Design review of a minibinder against a bacterial DUF3892 domain-containing protein

The starting design was a helical minibinder of 92 residues, modelled with its third and fifth helices lying against strands and a neighbouring loop of the target, a bacterial DUF3892 domain-containing protein. All structures and binding effects described here were computed, and none was measured in a laboratory.

Target sequence: MSNVPDVQITCITLGTAGSGHESITHVGGASWKWPVGDVINAINANTKTFYTLVRGNRADVLVAEGATRPYLRTFADGKWNDNLLALGQCP

Starting binder sequence: SDERRIEKIVEYFDKSLRKKGRKVDPRRAKRLMRRLVREGEFDVDFLRSVVIVTARVAEPRAIREFMKLLETGDKKAMLEFYRRVQRIAAAQ

Folding the sequences together gives this model.
Amino acid sequence: MSNVPDVQITCITLGTAGSGHESITHVGGASWKWPVGDVINAINANTKTFYTLVRGNRADVLVAEGATRPYLRTFADGKWNDNLLALGQCP
Amino acid sequence: SDERRIEKIVEYFDKSLRKKGRKVDPRRAKRLMRRLVREGEFDVDFLRSVVIVTARVAEPRAIREFMKLLETGDKKAMLEFYRRVQRIAAAQ
């Protein structure tokens, strides 16, 4: 059970390198936008948790272990899913 | 295929742990992962992620806990385990 802030991500920014989840460079909300690396650090340091809400479905934002570097993906009910990619672009 | 991917994941797990002086029963791990994926409890990509971090940490208690979680298929406990081992790995 976590006592840290649980922050909703409502938008993403895609870069030109990689594809899918690995191409996400930033995530954010109405008044904030962070590089993915900062979000990864916060998750790993247990200073914040993050989630998405897509069509009423909550999914937790986790650090996924890639072949070369970690990246963000959403997880619910034992499975990775694509909720981050369903979000619109950050301003 | 999922079957081929599970075979590769377990081979990686076994080899990585052996390099660090640890042991796992690869036939049992493979059997348990096959069942969990077949029954729709976890996807292969998530199990791969847990294996990678568990092997990186390579603590005997974490390995035993992971094997118990494969046996039970407890989704909430597996998620909590994944977060915990990632924090341990990041602190190393």
């Amino acid at each position: 059970m976590s006592n840290v802030p649980d922050v909703q991500i409502t938008c993403i920014t895609l870069g030109t390198a990689g594809s899918g989840h690995e191409s996400i460079t930033h995530v954010g909300g109405a008044s904030w936008k962070w590089p993915v690396g900062d979000v990864i650090n916060a998750i790993n340091a247990n200073t914040k948790t993050f989630y998405t809400l897509v069509r009423g479905n909550r999914a937790d934002v986790l650090v996924a272990e890639g072949a070369t570097r970690p990246y963000l993906r959403t997880f619910a009910d034992g499975k990775w899913n694509d909720n981050l990619l369903a979000l619109g672009q950050c301003p | 295929s999922d079957e081929r991917r599970i075979e590769k994941i377990v081979e990686y797990f076994d080899k990585s742990l052996r390099k660090k002086g640890r042991k796992v029963d690869p036939r049992r791990a493979k059997r348990l992962m096959r069942r969990l994926v077949r029954e729709g409890e976890f996807d292969v990509d998530f199990l791969r992620s847990v294996v990678i971090v568990t092997a990186r940490v390579a603590e005997p208690r974490a390995i035993r806990e992971f094997m118990k979680l494969l046996e039970t298929g407890d989704k909430k406990a597996m998620l909590e385990f994944y977060r915990r081992v990632q924090r341990i790995a990041a602190a190393q």

Just before helix 3, the binder's Phe42 and Asp43 ran along the target loop from Gly78 to Trp80. Within that helix, Asp45 paired with target Arg73, Phe46 rested on target Phe75 and Trp80, and Ile52, Val53 and Arg56 gathered around target Glu65. On helix 5, Lys75 paired with target Asp77, while Leu79 and Tyr82 covered a hydrophobic patch around target Leu62. Further along, Gln86 reached target Val63 and Glu65, and Arg87 and Ala90 met target Asn44.

The first candidate, Q86R in helix 5, was predicted to bind more tightly than the starting design. Gln86 had hydrogen bonded to target Glu65 and the backbone of target Val63. Arginine gave up the backbone bond but still lay against Val63, formed a salt bridge with Glu65 and hydrogen bonded to target Asn44. Binder Ser49 also gained a bond to the Glu65 backbone. A long, positive side chain probably suited this spot between an acid and an amide. This became the best design so far.

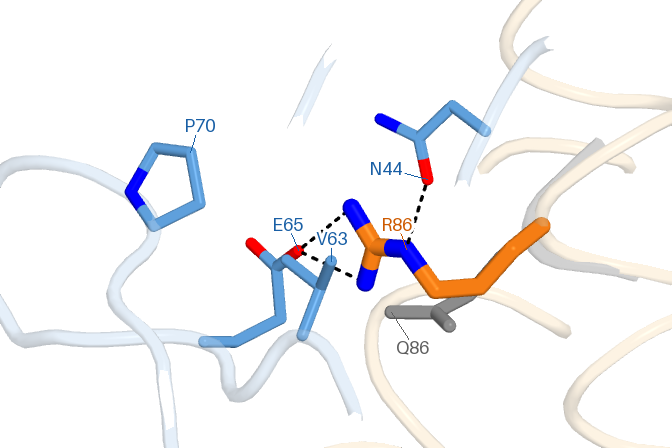
Q86R beside target Asn44, Val63 and Glu65, with the old side chain in gray, the new one in orange and target residues in blue. Here and below, any dashes link polar atoms that lie close in one sampled model; the text follows the consensus of the predictions, so the two can differ.

Combining F42R, D43E and R83T gave a candidate expected to be a much weaker binder than the best design so far. In the binder's loop, Arg42 only grazed target Gly78, where phenylalanine had rested, and Glu43 lost the hydrogen bonds to the backbone of target Gly78 and Trp80. On helix 5, Thr83 dropped a salt bridge to target Asp60. Disrupted pairing of the loops was a plausible cause, though the swaps were made together. None was kept.

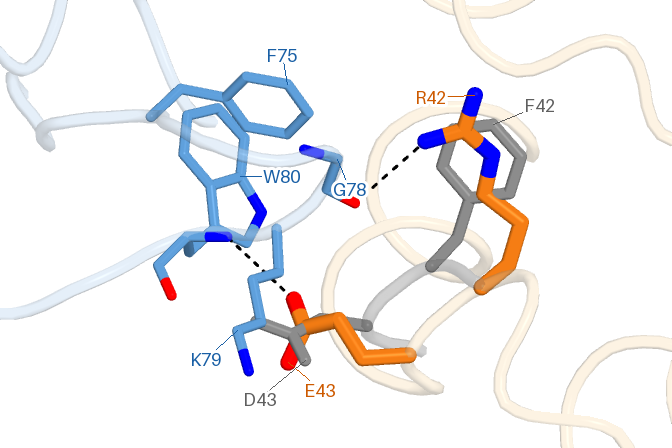
D43E and F42R beside target Phe75, Gly78, Lys79 and Trp80.

With L79V, Y82V and R86Q, all in helix 5, the design was predicted to bind more weakly. Val79 still met target Phe75 but no longer reached target Leu62. Val82 only brushed Leu62 and lost the tyrosine's hydrogen bond to the target Val63 backbone, while Gln86 returned to its original contacts. Thinner cover over Leu62 may have added to the cost of giving up the arginine, and the candidate was set aside.

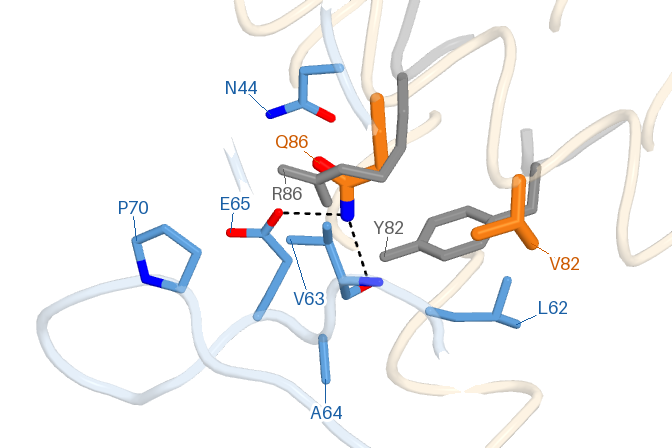
R86Q and Y82V with target Asn44, Leu62, Val63 and Glu65.

The single swap R86L was predicted to bind much more weakly. Leucine preserved the contact with target Val63 but could make neither the hydrogen bond to target Asn44 nor the salt bridge to target Glu65. Binder Arg48 and Ser49 also lost their bonds to the Glu65 backbone. Hydrophobic contact alone seemed a poor substitute among these polar partners, so Arg86 stayed.

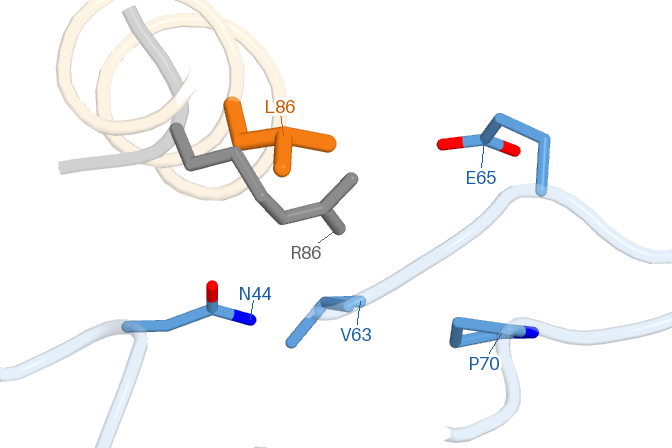
R86L among target Asn44, Val63, Glu65 and Pro70.

R83A, on helix 5, left predicted binding about the same. Alanine removed the salt bridge to target Asp60 and made no lasting contact of its own. That bridge apparently contributed little, as is common for charge pairs that compete with water. The best design so far retained Arg83.

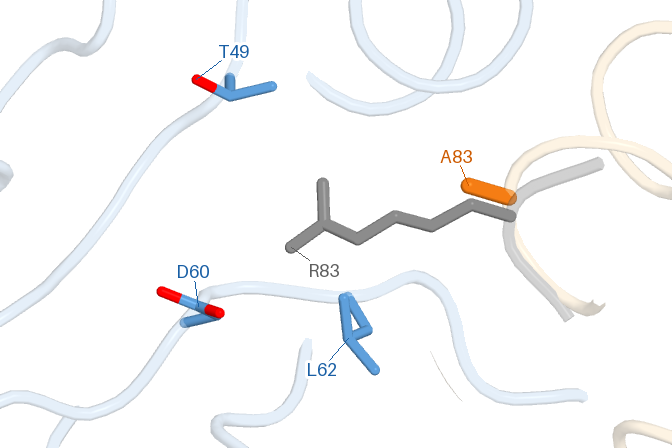
R83A opposite target Thr49, Asp60 and Leu62.

The candidate carrying S49N in helix 3 was expected to be a stronger binder. Like serine, asparagine touched target Glu65 and hydrogen bonded to its backbone, but it also reached target Trp80. Elsewhere, binder Arg83 settled against target Leu62. The larger polar side chain probably filled more of the interface without sacrificing the hydrogen bond. S49N joined Q86R in the best design so far.

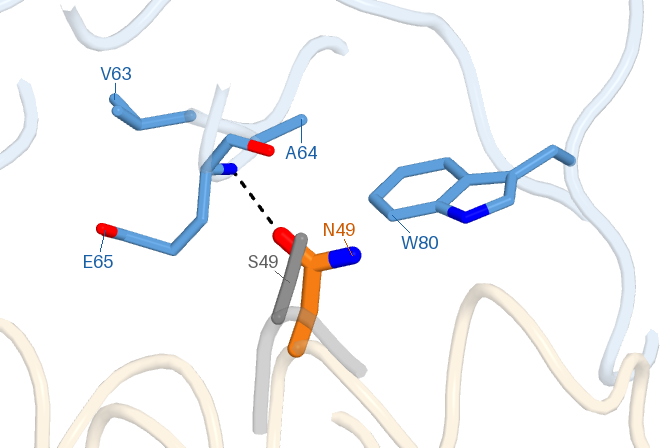
S49N with target Val63, Ala64, Glu65 and Trp80.

E41R, N49S and T54V together were predicted to make the design bind much more weakly. The restored Ser49 made only glancing contact with target Ala64, Glu65 and Trp80, without the backbone hydrogen bond. Binder loop position 41 stayed at the fringe of target Asp77 and Gly78, and position 54 in helix 3 had no stable target contact before or after. The loss exceeded the earlier gain from S49N, suggesting that one or both of the other swaps mattered, though their contacts did not show how. The candidate was dropped.

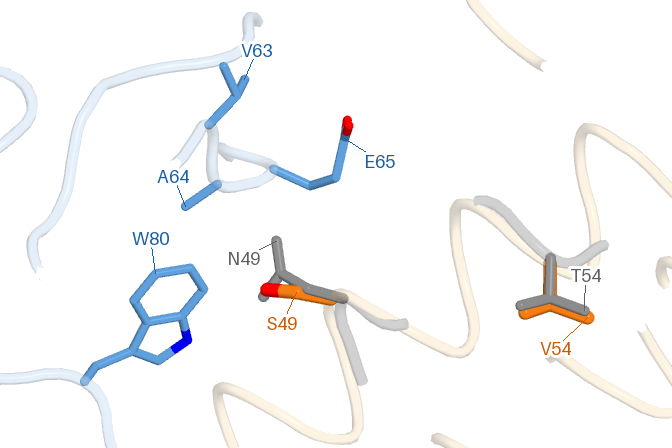
N49S and T54V, shown with target Ala64, Glu65 and Trp80.

N49L alone yielded an expected binder much weaker than the best design so far. The complex could not be modelled reliably, leaving no new contacts to interpret. Leucine is close to asparagine in size but its side chain cannot hydrogen bond, so the link to the target Glu65 backbone may have been what it lacked. Asn49 was retained.

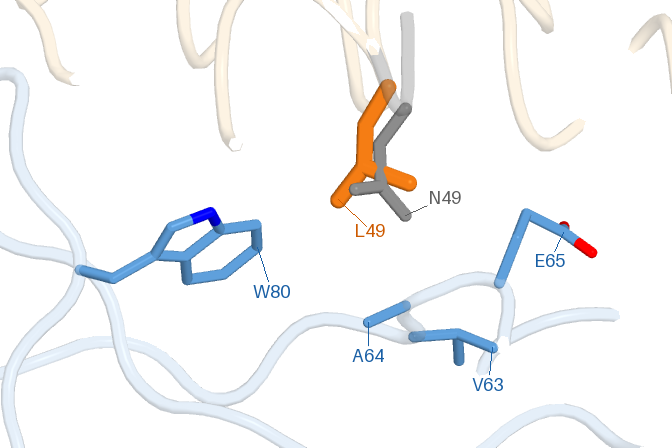
N49L laid onto the earlier design's pose, near target Ala64, Glu65 and Trp80.

With K75Y in helix 5, the candidate was predicted to bind far more weakly. Tyrosine kept the lysine's contacts with target Asp77 and Gly78 and added target Phe75, but the salt bridge to Asp77 disappeared. Binder Phe42 also came away from Gly78, and binder Arg83 from target Leu62. The extra aromatic contact apparently could not make up for the lost charge pair and packing, and Lys75 stayed.

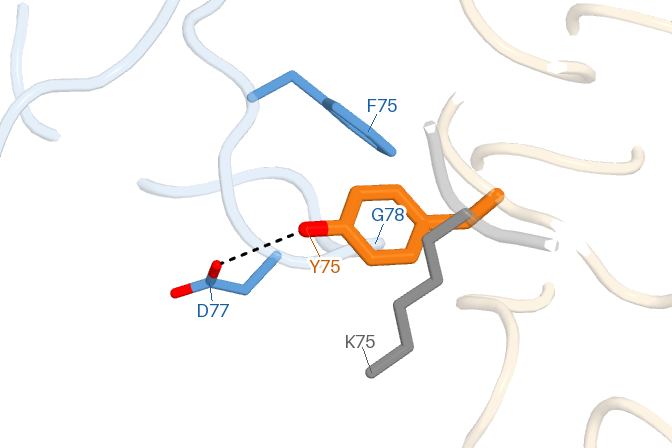
K75Y beside target Phe75, Asp77 and Gly78.

The R86I candidate was expected to be a weaker binder. Isoleucine only skimmed target Asn44, Val63 and Glu65, all of which arginine had engaged, and binder Asn49 lost its packing against Glu65. As with leucine, a shorter, nonpolar side chain seemed unable to span the site or satisfy its polar groups. Arg86 was again kept.

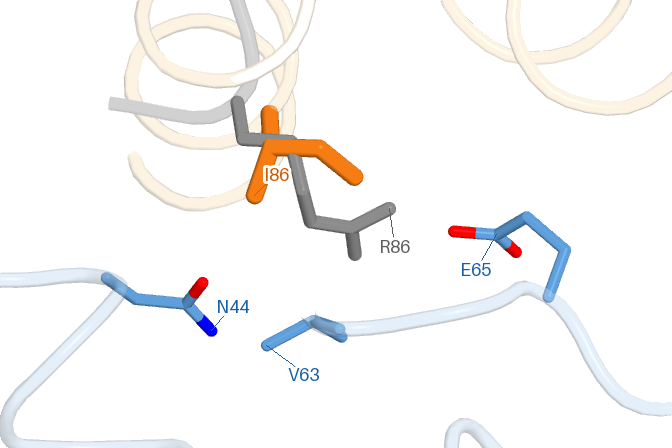
R86I with target Asn44, Val63 and Glu65.

A90T, near the end of helix 5, was predicted to bind more weakly and was not adopted. Threonine sat against target Asn44 just as alanine had, so the contacts did not explain the difference. Its branched side chain may have fitted less comfortably, and threonine generally favors a helix less than alanine does.

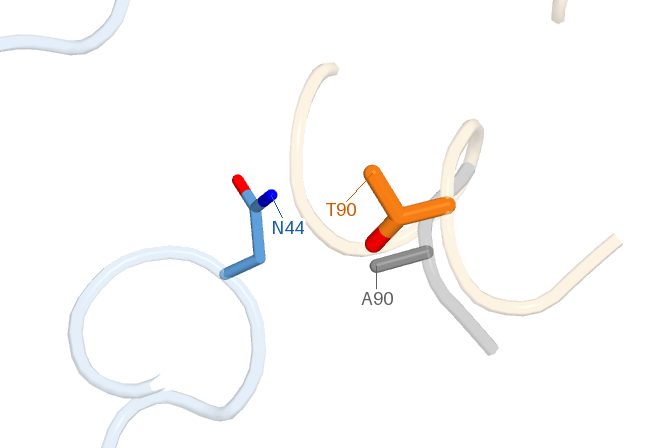
A90T against target Asn44.

The loop swap D43F produced a candidate expected to be a far weaker binder. Asp43 had lain against target Lys79 and hydrogen bonded to the backbone of target Gly78 and Trp80, whereas the variant had no dependable placement on the target. Together with the bonds lost in the earlier candidate containing Glu43, this suggested that the loop needed a short polar side chain. Asp43 remained.

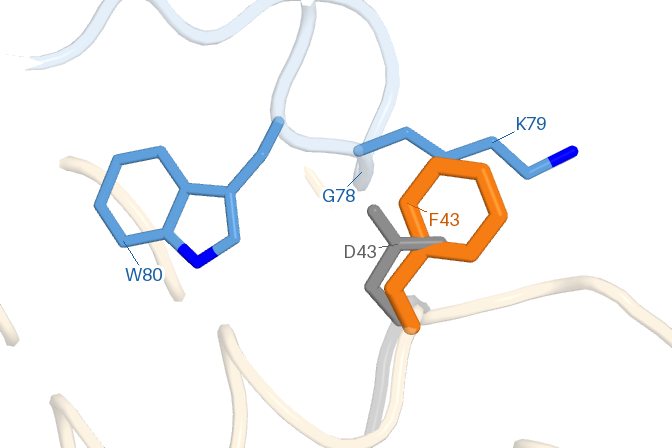
D43F laid onto the earlier design's pose, beside target Gly78, Lys79 and Trp80.

After A90L, the design was predicted to bind much more weakly. Alanine had rested on target Asn44, but with leucine the arrangement of the complex was uncertain. Since threonine had cost something and the larger leucine cost more, space between helix 5 and the target's helix was probably limited. Ala90 was kept.

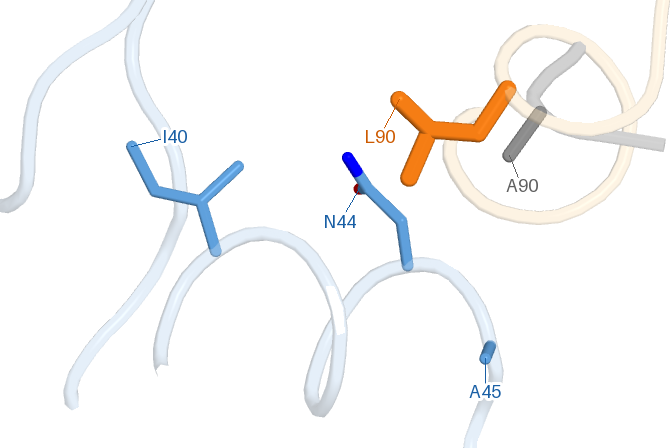
A90L laid onto the earlier design's pose, with target Ile40, Asn44 and Ala45.

R56L in helix 3 was also expected to give a much weaker binder. It removed an arginine that had formed a salt bridge with target Glu65, and no trustworthy model of the complex emerged. A reasonable inference was that Arg86 alone was not enough to hold that glutamate. The binder kept Arg56.

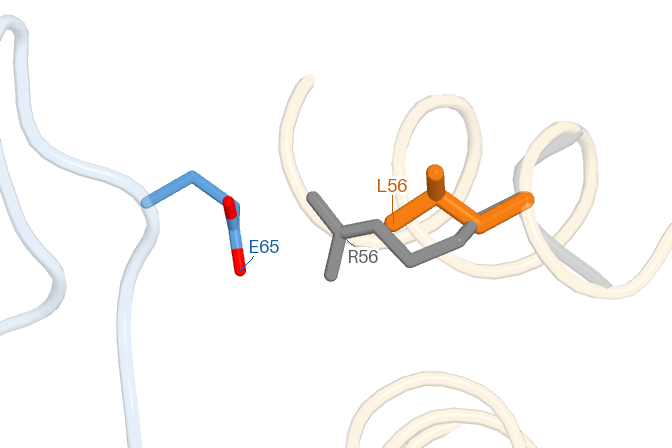
R56L laid onto the earlier design's pose, next to target Glu65.

A candidate with D45F, V53Y and K75T was predicted to bind far more weakly. In the best design so far, Asp45 and Val53 of helix 3 had only light contact with target Trp80 and Glu65 respectively, while Lys75 paired with target Asp77. The variant could not be placed with confidence. Either the added aromatic bulk or the lost charge pair could have been responsible, and all three swaps were discarded.

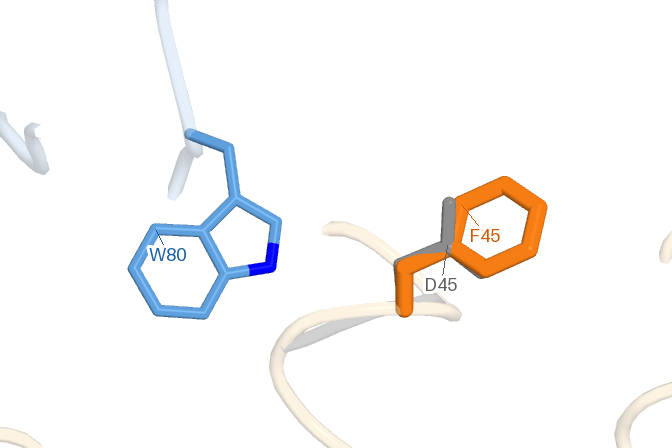
D45F laid onto the earlier design's pose, by target Trp80.

With K15R, D45E and R84E, the design was predicted to bind more tightly. Glu45 lay against target Trp80, which the shorter aspartate had scarcely reached. Binder positions 15 in helix 1 and 84 in helix 5 had no consistent target contact in either form. Binder Lys75 lost contact with target Gly78, as did binder Arg83 with target Leu62. Glutamate's extra reach offered the most visible explanation, but the other swaps could have acted through the binder's fold or charge. All three were carried forward.

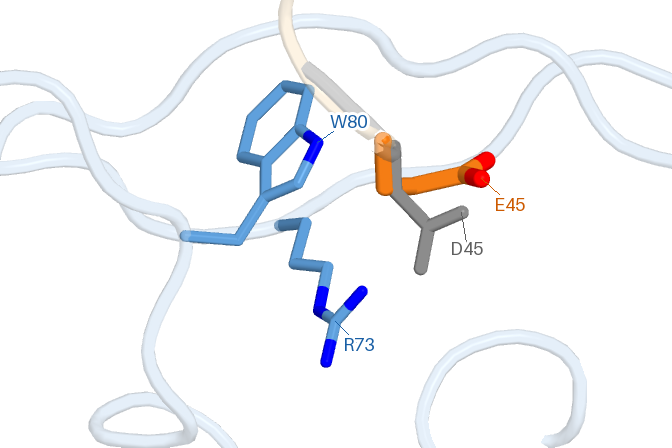
D45E with target Arg73 and Trp80.

The combination of R48I, E80V and R83V was expected to be a much weaker binder and was not kept. Ile48 in helix 3 and Val80 in helix 5 lost faint contacts with target Glu65 and Met1 respectively. Val83 traded the salt bridge to target Asp60 for a slight touch on target Leu62. Binder Glu45 gained a salt bridge to target Arg73, but binder Arg86 lost its bond to target Asn44. Because the Asp60 bridge had been dispensable in R83A, its loss seemed an insufficient explanation. Three beta-branched residues may instead have unsettled the helices.

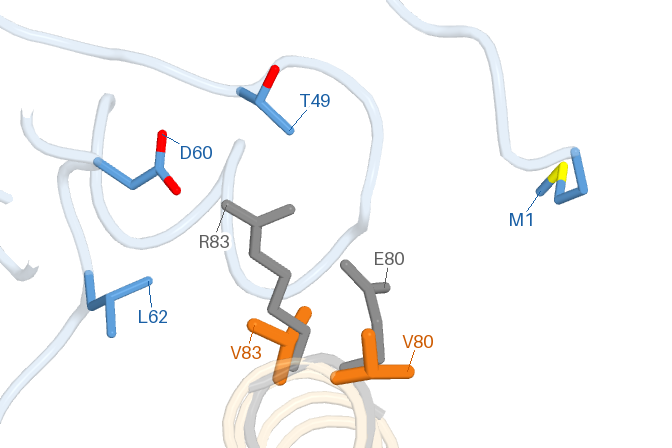
R83V and E80V with target Met1, Thr49, Asp60 and Leu62.

The best design overall carried K15R, D45E, S49N, R84E and Q86R. It was predicted to bind much more tightly than the starting design, and its interface was modelled with confidence.

Final binder sequence: SDERRIEKIVEYFDRSLRKKGRKVDPRRAKRLMRRLVREGEFDVEFLRNVVIVTARVAEPRAIREFMKLLETGDKKAMLEFYREVRRIAAAQ

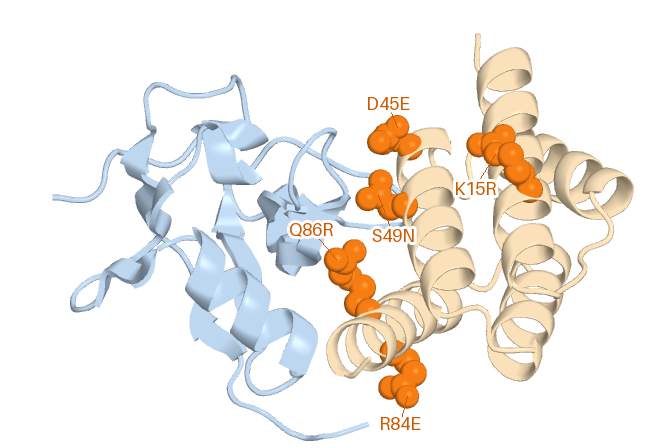
The whole final complex, with the target in pale blue, the binder in pale orange and side chains that differ from the start as orange spheres.

The predictions favored a binder that surrounded target Glu65 with positive and polar groups: arginines at binder positions 56 and 86 for its charge, and asparagine at 49 for its backbone. Along the target loop from Asp77 to Trp80, they favored a positive lysine at binder position 75 and a short aspartate at 43, with glutamate at 45 supported only as part of a combined change. The binder's Phe46, Leu79 and Tyr82 supplied large hydrophobic side chains over target Leu62, Phe75 and Trp80, although none was varied alone. Binder position 90 did best with a small alanine, while the salt bridge from position 83 appeared optional. The changes to avoid, according to these predictions, were added bulk at binder position 90 and hydrophobic or aromatic replacements at 43, 49, 56, 75 and 86, where the target offered a charge or a backbone hydrogen bond.